# Mutating a nanobody against an Aureispira DinB family protein

The starting design is a nanobody (VHH) modelled against a largely helical patch on a DinB family protein from Aureispira.

Target sequence, possibly a single domain: MKEAITLLRNIRANYVRELNQLTLDELNYIPPTHNNNIIWNIGHSLVVQQLLCYKFSNLDTYLTDPILAKYARGTAPTANVPKIEVDLIRKMLIKSVDLLEKDMAAQRFQVYKEYTVGFGAHLTSITEAITFNNVHESLHYGYLMALKKLL

Starting nanobody: EVQLQASGGGFVQPGGSLRLSCAASGSTDDIDFIGWFRQAPGKEREFVSAISTDDDDDSYYADSVKGRFTISRDNSKNTVYLQMNSLRAEDTATYYCAPADLIIKSSGYDYWGQGTQVTVSS

In silico complex, binder last:
Amino acid sequence: MKEAITLLRNIRANYVRELNQLTLDELNYIPPTHNNNIIWNIGHSLVVQQLLCYKFSNLDTYLTDPILAKYARGTAPTANVPKIEVDLIRKMLIKSVDLLEKDMAAQRFQVYKEYTVGFGAHLTSITEAITFNNVHESLHYGYLMALKKLL
Amino acid sequence: EVQLQASGGGFVQPGGSLRLSCAASGSTDDIDFIGWFRQAPGKEREFVSAISTDDDDDSYYADSVKGRFTISRDNSKNTVYLQMNSLRAEDTATYYCAPADLIIKSSGYDYWGQGTQVTVSS
């Protein structure tokens, strides 16, 4: 499990690097061939990690309901994301991994509501959720890299 | 637990200036941004400005106040200031300071405390 959290931290460092290198306009740019942008893929990764790890463990997430809804599966950008939201996402990308590690050590994950993901996998525990989340975030990072080529 | 107290409101003519203060007490460890919000009678509470609590002191402004308002922080007094210049009638509202993380979180929490009234009238 320590290796899975280390891998997540490394994925999140890659996301933070992209936020630091790209302008607000580049983060918000939706290529003509696509229906989302770089900032959506980052926000979506953050939101899904909170749902998989906390919501399905019957715990409150560290994100508000408006943010959870804005970046949920099946959504798309409807307006440019302002700089303050990007900066909050940047801070939370790192903080959420620290909180996950702390909450694991504090044994806060006592139950898990079963959830079926898009690859036919059934998640039954926090450890399975973290493992799948690393796959999911890596897929979205790959998608982000393709979007960067279209800037 | 952090507590934030807004003060410095008053009556001012259009084009005038006011400076609001937001004094923080307690720990700010879990707060990334402190912000100003305002609510006019019969309207939804809206974001005005925010400043980061870390060393970079990044500041943020709603479009309606950009260029007229300046947010700043005095770490020695644990206080955030909102300098409001070129005030207009539409700036009339009760002003609140709160963790700006509430822009992301639901507005159902009791962070709002007492506000300070700003009235801009000729």
């Amino acid at each position: 499990m320590k290796e899975a959290i280390t891998l997540l931290r490394n994925i999140r460092a890659n996301y933070v690097r992209e936020l630091n290198q790209l302008t607000l306009d580049e983060l918000n740019y939706i290529p003509p061939t696509h229906n989302n942008n770089i900032i959506w893929n980052i926000g979506h990764s953050l939101v899904v990690q909170q749902l998989l790890c906390y919501k399905f463990s019957n715990l409150d997430t560290y994100l508000t309901d408006p943010i959870l809804a804005k970046y949920a599966r099946g959504t798309a950008p409807t307006a440019n994301v302002p700089k303050i939201e990007v900066d909050l996402i940047r801070k939370m990308l790192i903080k959420s991994v620290d909180l996950l590690e702390k909450d694991m050590a504090a044994q806060r994950f006592q139950v898990y509501k079963e959830y079926t993901v898009g690859f036919g996998a059934h998640l039954t525990s926090i450890t399975e959720a973290i493992t799948f989340n690393n796959v999911h975030e890596s897929l979205h990072y790959g998608y982000l890299m393709a979007l960067k080529k279209l800037l | 637990e952090v507590q934030l107290q807004a003060s410095g409101g008053g009556f001012v003519q259009p084009g005038g200036s006011l400076r609001l203060s937001c004094a923080a007490s307690g720990s700010t460890d879990d707060i990334d941004f402190i912000g100003w919000f305002r609510q006019a009678p019969g309207k939804e509470r809206e974001f005005v400005s925010a400043i980061s609590t870390d060393d970079d002191d990044d500041s943020y402004y709603a479009d309606s106040v950009k260029g007229r308002f300046t947010i700043s922080r005095d770490n020695s007094k644990n206080t955030v200031y909102l300098q409001m210049n070129s005030l207009r009638a539409e700036d009339t509202a009760t002003y609140y300071c709160a963790p700006a993380d509430l822009i992301i979180k639901s507005s159902g929490y009791d962070y709002w405390g007492q506000g300070t009234q700003v009235t801009v009238s000729s």

Residues are numbered sequentially along each chain, without an antibody scheme. Every structure here is predicted, and every binding outcome is computed from those structures rather than measured.

The nanobody's Phe33, in CDR1, lies against target Asp87, Leu88 and Lys91. Framework residues Phe47 and Tyr60 cover target Ile84, with Tyr60 also touching Lys83 and hydrogen bonding to Asp87. From CDR3, Asp101 meets target Leu88, and Ile104 meets both Ile67 and Leu88. The binder's Asp32, Asp54 and Asp58 form salt bridges with target Lys95, Lys91 and Lys83, respectively.

Each mutation is made on the baseline, the best design so far, and compared with it.

## Ile104 to Tyr

Changing Ile104 to Tyr in CDR3 leaves predicted affinity about the same. Isoleucine contacts target Ile67 and Leu88, while the longer tyrosine keeps Leu88, gives up Ile67 and reaches Met92 and Lys95. The gains and the loss may roughly cancel. The starting design remains the baseline.

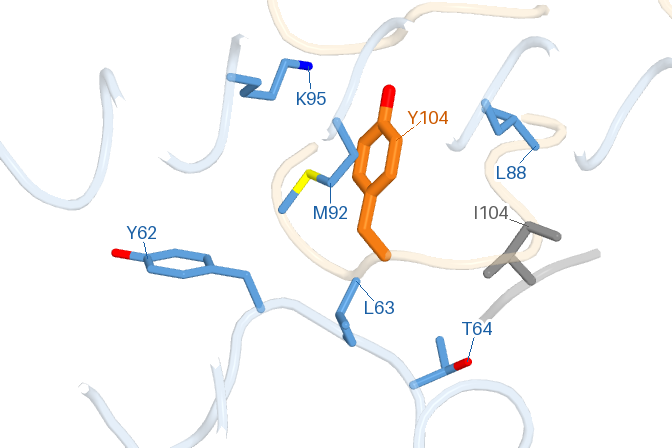
Ile104 to Tyr, with the old binder laid onto the new pose, shows the old side chain in gray, the new in orange and target residues including Leu88, Met92 and Lys95 in blue. Dashes in these pictures mark polar contacts in a single prediction; the text counts only contacts that most of the models share.

## Asp54 to Trp

Computed binding goes down when Asp54 in CDR2 becomes Trp. The aspartate pairs with target Lys91, a salt bridge that a bulky, neutral indole cannot make. The variant has no reliably predicted placement, so the lost charge is only a possible cause.

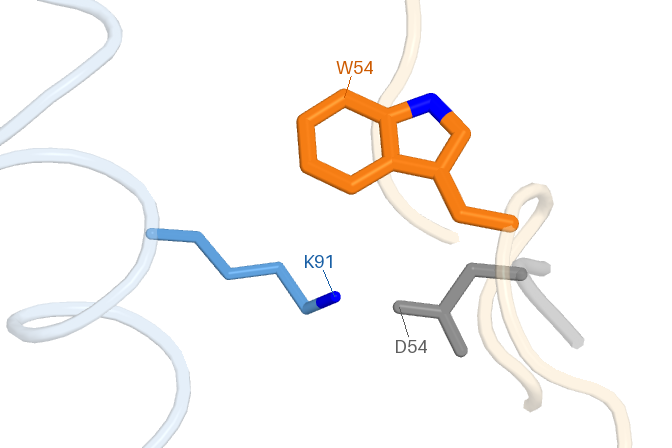
Asp54 to Trp is shown beside target Lys91.

## Phe33 to Trp

The predicted effect of Phe33 to Trp in CDR1 is negative. The phenyl ring rests against target Asp87, Leu88 and Lys91, whereas the tryptophan design finds no dependable position. Its larger ring system may fit this stretch of helix less well.

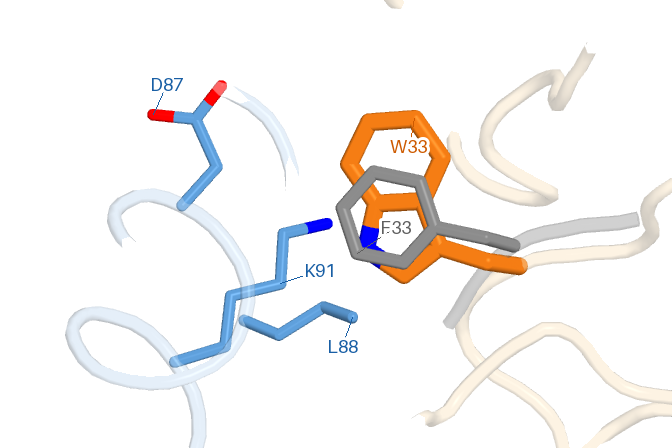
Phe33 to Trp appears with target Asp87, Leu88 and Lys91.

## Phe33 to Gln

Mutating the binder's Phe33 to Gln decreases predicted affinity. A flexible, polar amide is probably a poor substitute for a flat ring against target Leu88 and the hydrocarbon stem of Lys91. The modelled complex is too uncertain to assign glutamine any contacts.

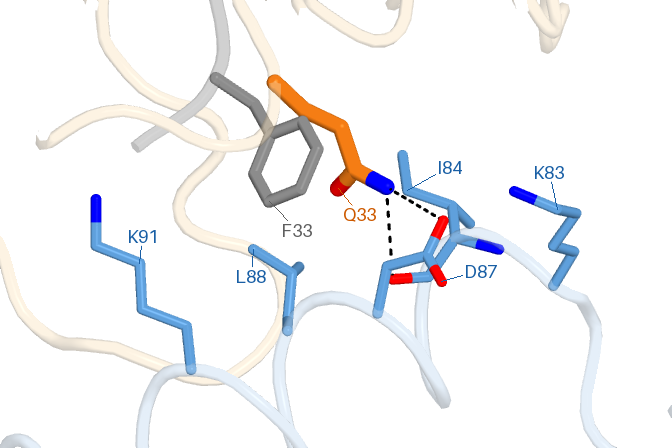
Phe33 to Gln is drawn among target Lys83, Ile84, Asp87, Leu88 and Lys91.

## Asp32 to Lys

Asp32 to Lys, in CDR1, comes out behind in the prediction. Aspartate touches target Lys91 and forms a salt bridge with Lys95. Reversing its charge plausibly turns attraction into repulsion, although the new arrangement is unresolved.

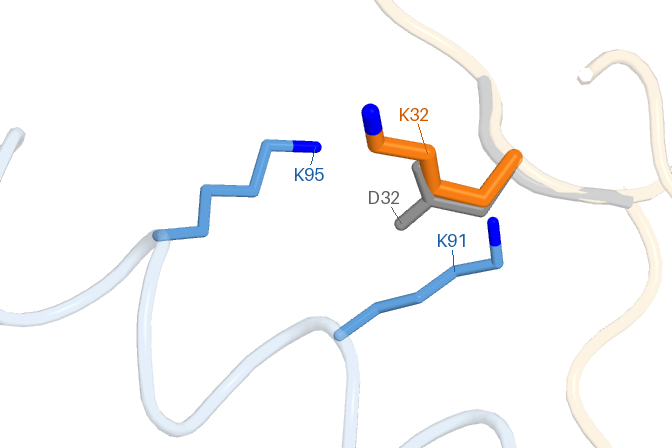
Asp32 to Lys is laid onto the earlier pose near target Lys91 and Lys95.

## Ala50 to Ile

With Ala50 to Ile in CDR2, computed binding goes down. Alanine only grazes target Ile84, and enlarging it yields no trustworthy pose. There may be too little room for a branched side chain where the binder's Phe47 and Tyr60 already meet Ile84.

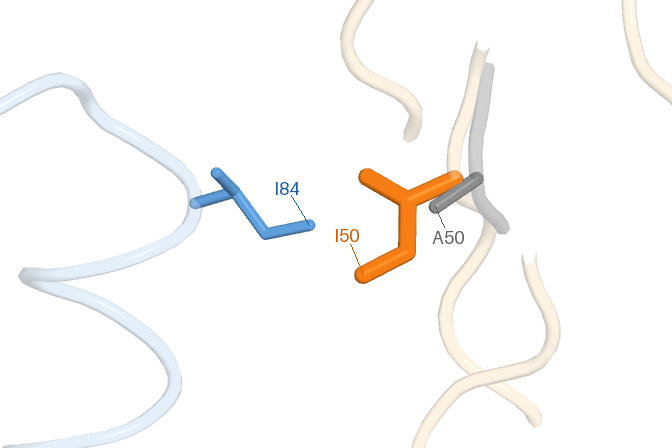
Ala50 to Ile is overlaid on the earlier pose beside target Ile84.

## Asp58 to Trp

Predicted affinity decreases on changing Asp58 to Trp in CDR2. The aspartate has mixed surroundings, pairing with target Lys83 while lying near the like charge of Asp87. Tryptophan removes both attraction and repulsion, and its placement is uncertain, so lost charge cannot be separated from added bulk. The baseline is still the starting design.

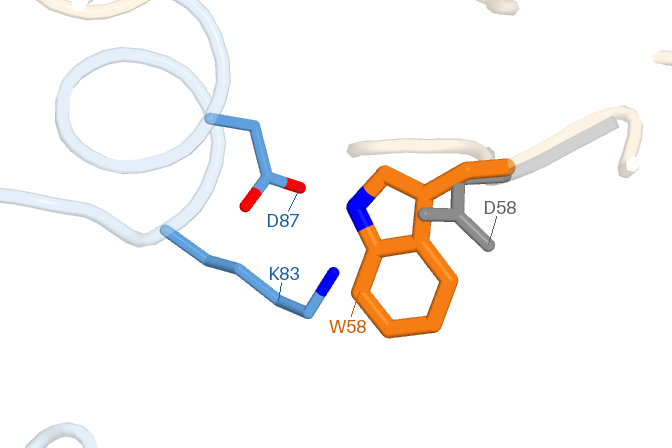
Asp58 to Trp is superimposed on the earlier pose with target Lys83 and Asp87.

## Ile104 to Leu

With Ile104 to Leu in CDR3, computed binding goes up. The side chain exchanges target Ile67 and Leu88 for Met92, and the binder's Asp58 loses its salt bridge to Lys83. These contacts alone do not explain the gain, since tyrosine also reaches Met92 without benefit. Leucine keeps isoleucine's size and hydrophobicity but branches farther from the backbone, which may let the loop settle more comfortably. This design becomes the baseline.

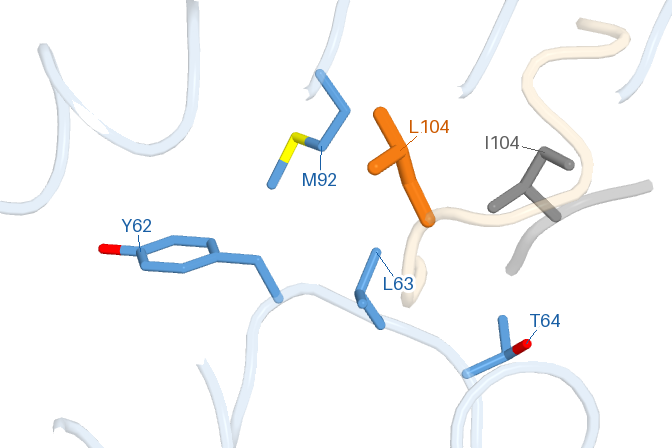
Ile104 to Leu is shown with target Tyr62, Leu63, Thr64 and Met92, the old binder laid onto the new pose.

## Ser106 to Ala

Changing Ser106 to Ala in CDR3 increases predicted affinity by a large margin. Serine has no consistent contact with the target, whereas alanine sits against Leu63 and forms a backbone-to-backbone hydrogen bond with Tyr62, both in a target loop.

The change spreads across the interface. Binder Leu104 gains target Leu63 and Ile89, and binder Phe33 gains Ile84. Meanwhile, binder Asp54 loses its salt bridge to Lys91, and Asp58 no longer lies near target Asp87. Serine could make the same backbone bond, so the likely advantage is that removing its hydroxyl lets CDR3 lie closer to a nonpolar surface. The baseline now carries both Leu104 and Ala106.

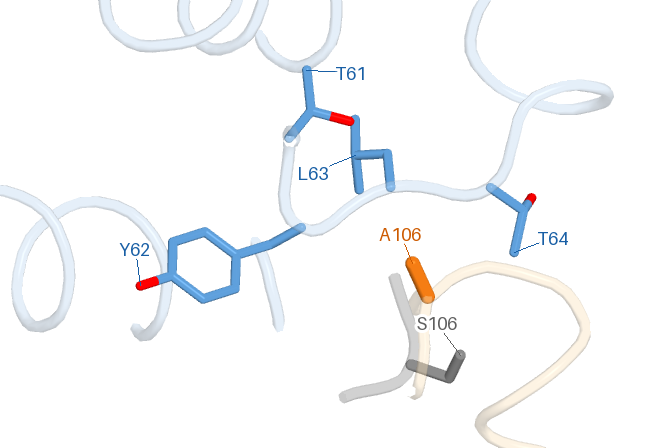
Ser106 to Ala is shown with target Thr61, Tyr62, Leu63 and Thr64, the old binder laid onto the new pose.

## Phe33 to Arg

The predicted effect of the binder mutation Phe33 to Arg is strongly negative. In this baseline the ring contacts target Ile84, Leu88 and Lys91. The arginine design cannot be placed with confidence, but a positive charge seems ill suited to two hydrophobic residues and a lysine.

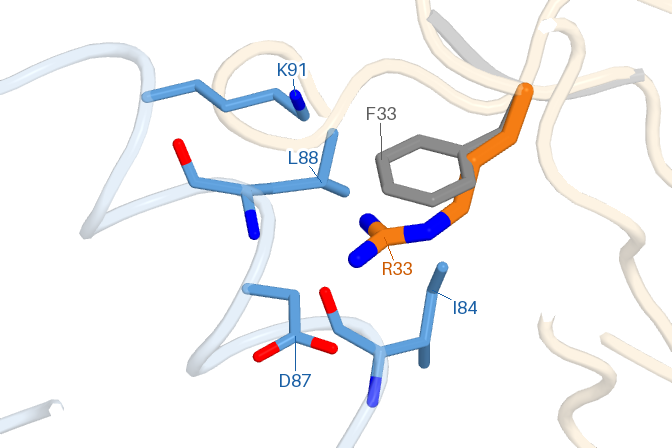
Phe33 to Arg is laid onto the earlier pose among target Ile84, Asp87, Leu88 and Lys91.

## Ile103 to Phe

Ile103 to Phe, in CDR3, comes out far behind in the prediction. Isoleucine nestles against target Ile84 and Leu88 and makes a backbone hydrogen bond to Thr64. No reliable pose emerges with phenylalanine. Both residues are hydrophobic, which points to size or shape as the difficulty.

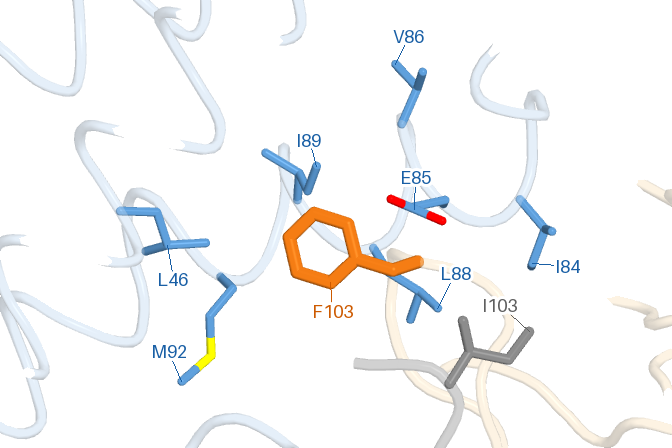
Ile103 to Phe is overlaid on the earlier pose, with target residues including Ile84, Glu85, Leu88 and Ile89.

## Phe33 to Leu

Computed binding goes down sharply when the binder's Phe33 becomes Leu. Leucine retains target Ile84 and Leu88 but loses Lys91, and binder Asp101 loses its contact with Leu88. Hydrophobicity alone seems insufficient here, and the breadth of the phenyl ring may be needed to span the site.

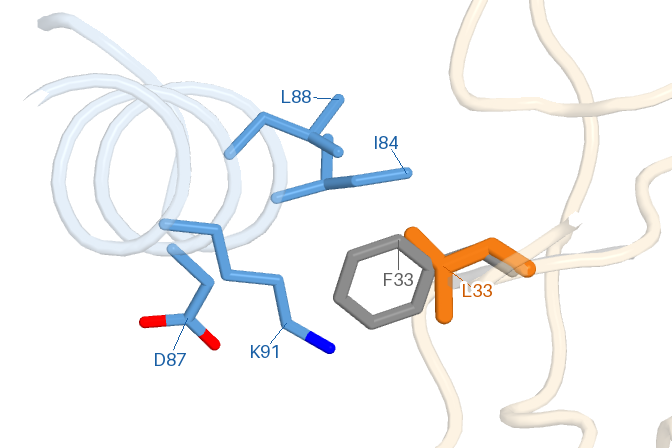
Phe33 to Leu appears with target Ile84, Asp87, Leu88 and Lys91.

## Ile103 to Tyr

Mutating Ile103 to Tyr in CDR3 greatly decreases predicted affinity. Tyrosine keeps target Leu88 and adds both packing and a hydrogen bond with Glu85, but the Ile84 contact and the backbone bond to Thr64 disappear. Together with the phenylalanine result, this suggests that an aromatic ring cannot sit where isoleucine does.

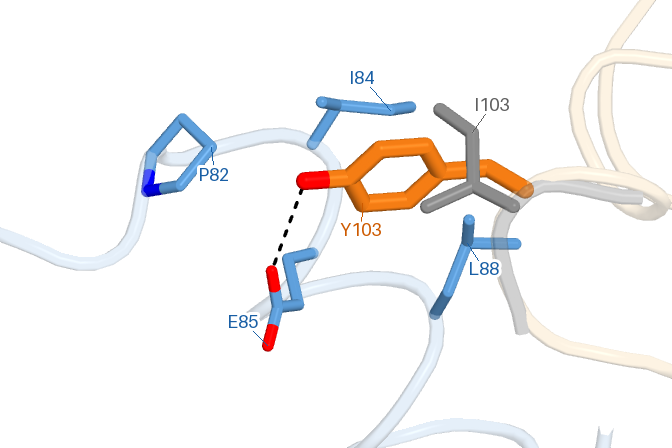
Ile103 to Tyr is drawn with target Pro82, Ile84, Glu85 and Leu88.

## Asp101 to Val

Asp101 to Val, in CDR3, has a large negative predicted effect. Both side chains touch target Leu88, so a hydrophobic replacement might look suitable. However, binder Ala106 loses its contact with target Leu63, hinting that aspartate helps maintain the shape of CDR3.

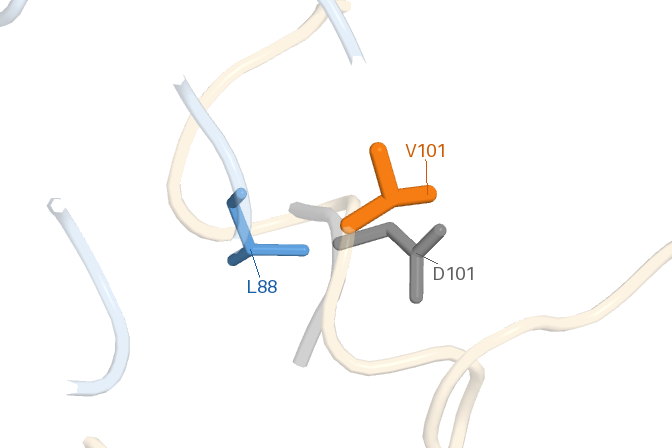
Asp101 to Val is shown next to target Leu88.

## Asp101 to Leu

Predicted affinity decreases steeply with Asp101 to Leu in the binder. Leucine keeps target Leu88 and adds Lys95, while binder Ile103 loses target Ile84. Both hydrophobic replacements therefore cost a contact elsewhere in CDR3, consistent with a structural role for aspartate.

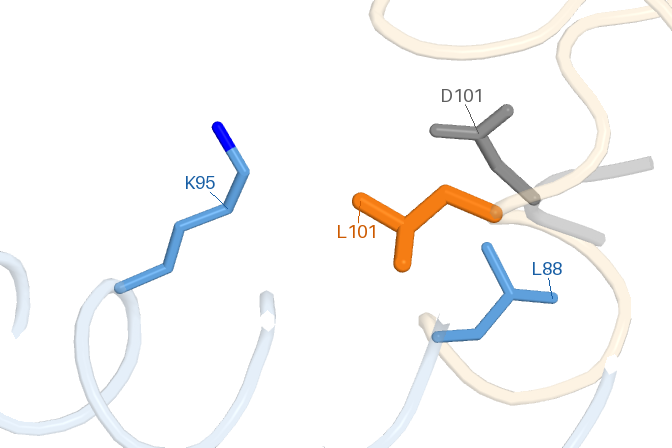
Asp101 to Leu appears beside target Leu88 and Lys95.

## Phe33 to Gly

Changing Phe33 to Gly in CDR1 puts the design far behind in the prediction. Glycine removes the ring that covers target Ile84, Leu88 and Lys91 and may also loosen the loop. The resulting pose is uncertain, and the baseline stays unchanged.

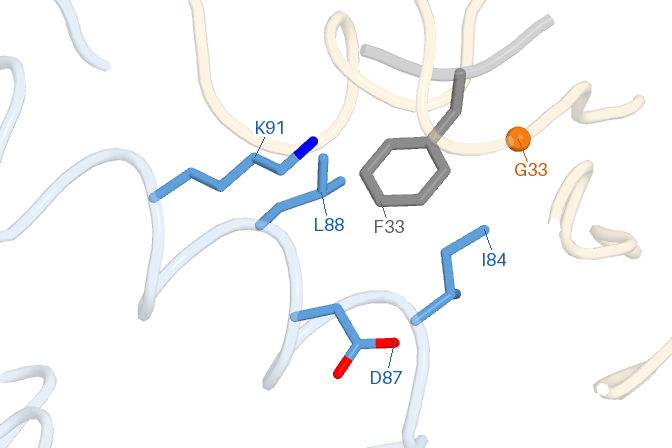
Phe33 to Gly is drawn with target Ile84, Asp87, Leu88 and Lys91.

## The resulting design: Ile104 to Leu with Ser106 to Ala

The best design combines these two CDR3 mutations, and its computed binding is far above that of the starting nanobody.

Final sequence: EVQLQASGGGFVQPGGSLRLSCAASGSTDDIDFIGWFRQAPGKEREFVSAISTDDDDDSYYADSVKGRFTISRDNSKNTVYLQMNSLRAEDTATYYCAPADLILKASGYDYWGQGTQVTVSS

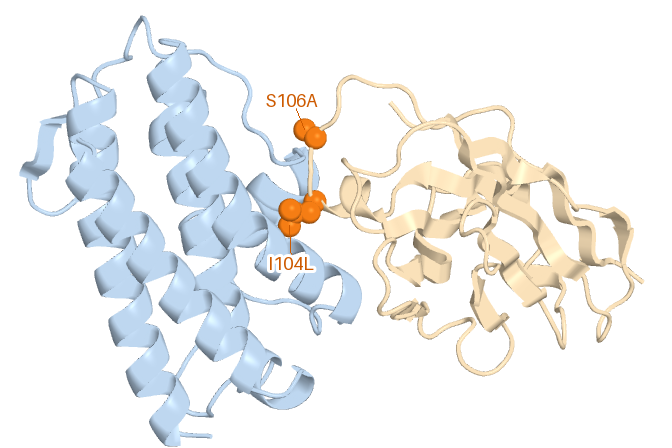
The whole final complex shows the target in pale blue and the binder in pale orange, with the changed side chains, Leu104 and Ala106, as orange spheres.

## What this target wants from a binder

The predictions favor close hydrophobic packing around target Ile84 and Leu88, joined to backbone hydrogen bonds with the neighbouring loop. In CDR3, Ile103 covers that hydrophobic pair and bonds to target Thr64. In the final model, Leu104 contacts target Leu63, Ile67, Leu88, Ile89 and Met92 and pairs its backbone with that of Thr64. Binder Lys105 also touches Met92, while the small, nonpolar Ala106 meets Leu63 and the backbone of Tyr62.

Elsewhere on the binder, phenylalanine is favored at position 33 over every replacement tried, and aspartate at 101 over valine or leucine. Phe47 and Tyr60 keep their contacts with target Ile84, though neither is varied. The starting salt bridges are absent from the final model, so they appear less central than the packing.

The predictions argue against aromatic rings at binder position 103 and, as tested on the starting design, against lysine at 32, isoleucine at 50 and tryptophan at 54 or 58. They favor compact aliphatic side chains at 103, 104 and 106, which appear to let CDR3 fit against both the helical surface and the loop.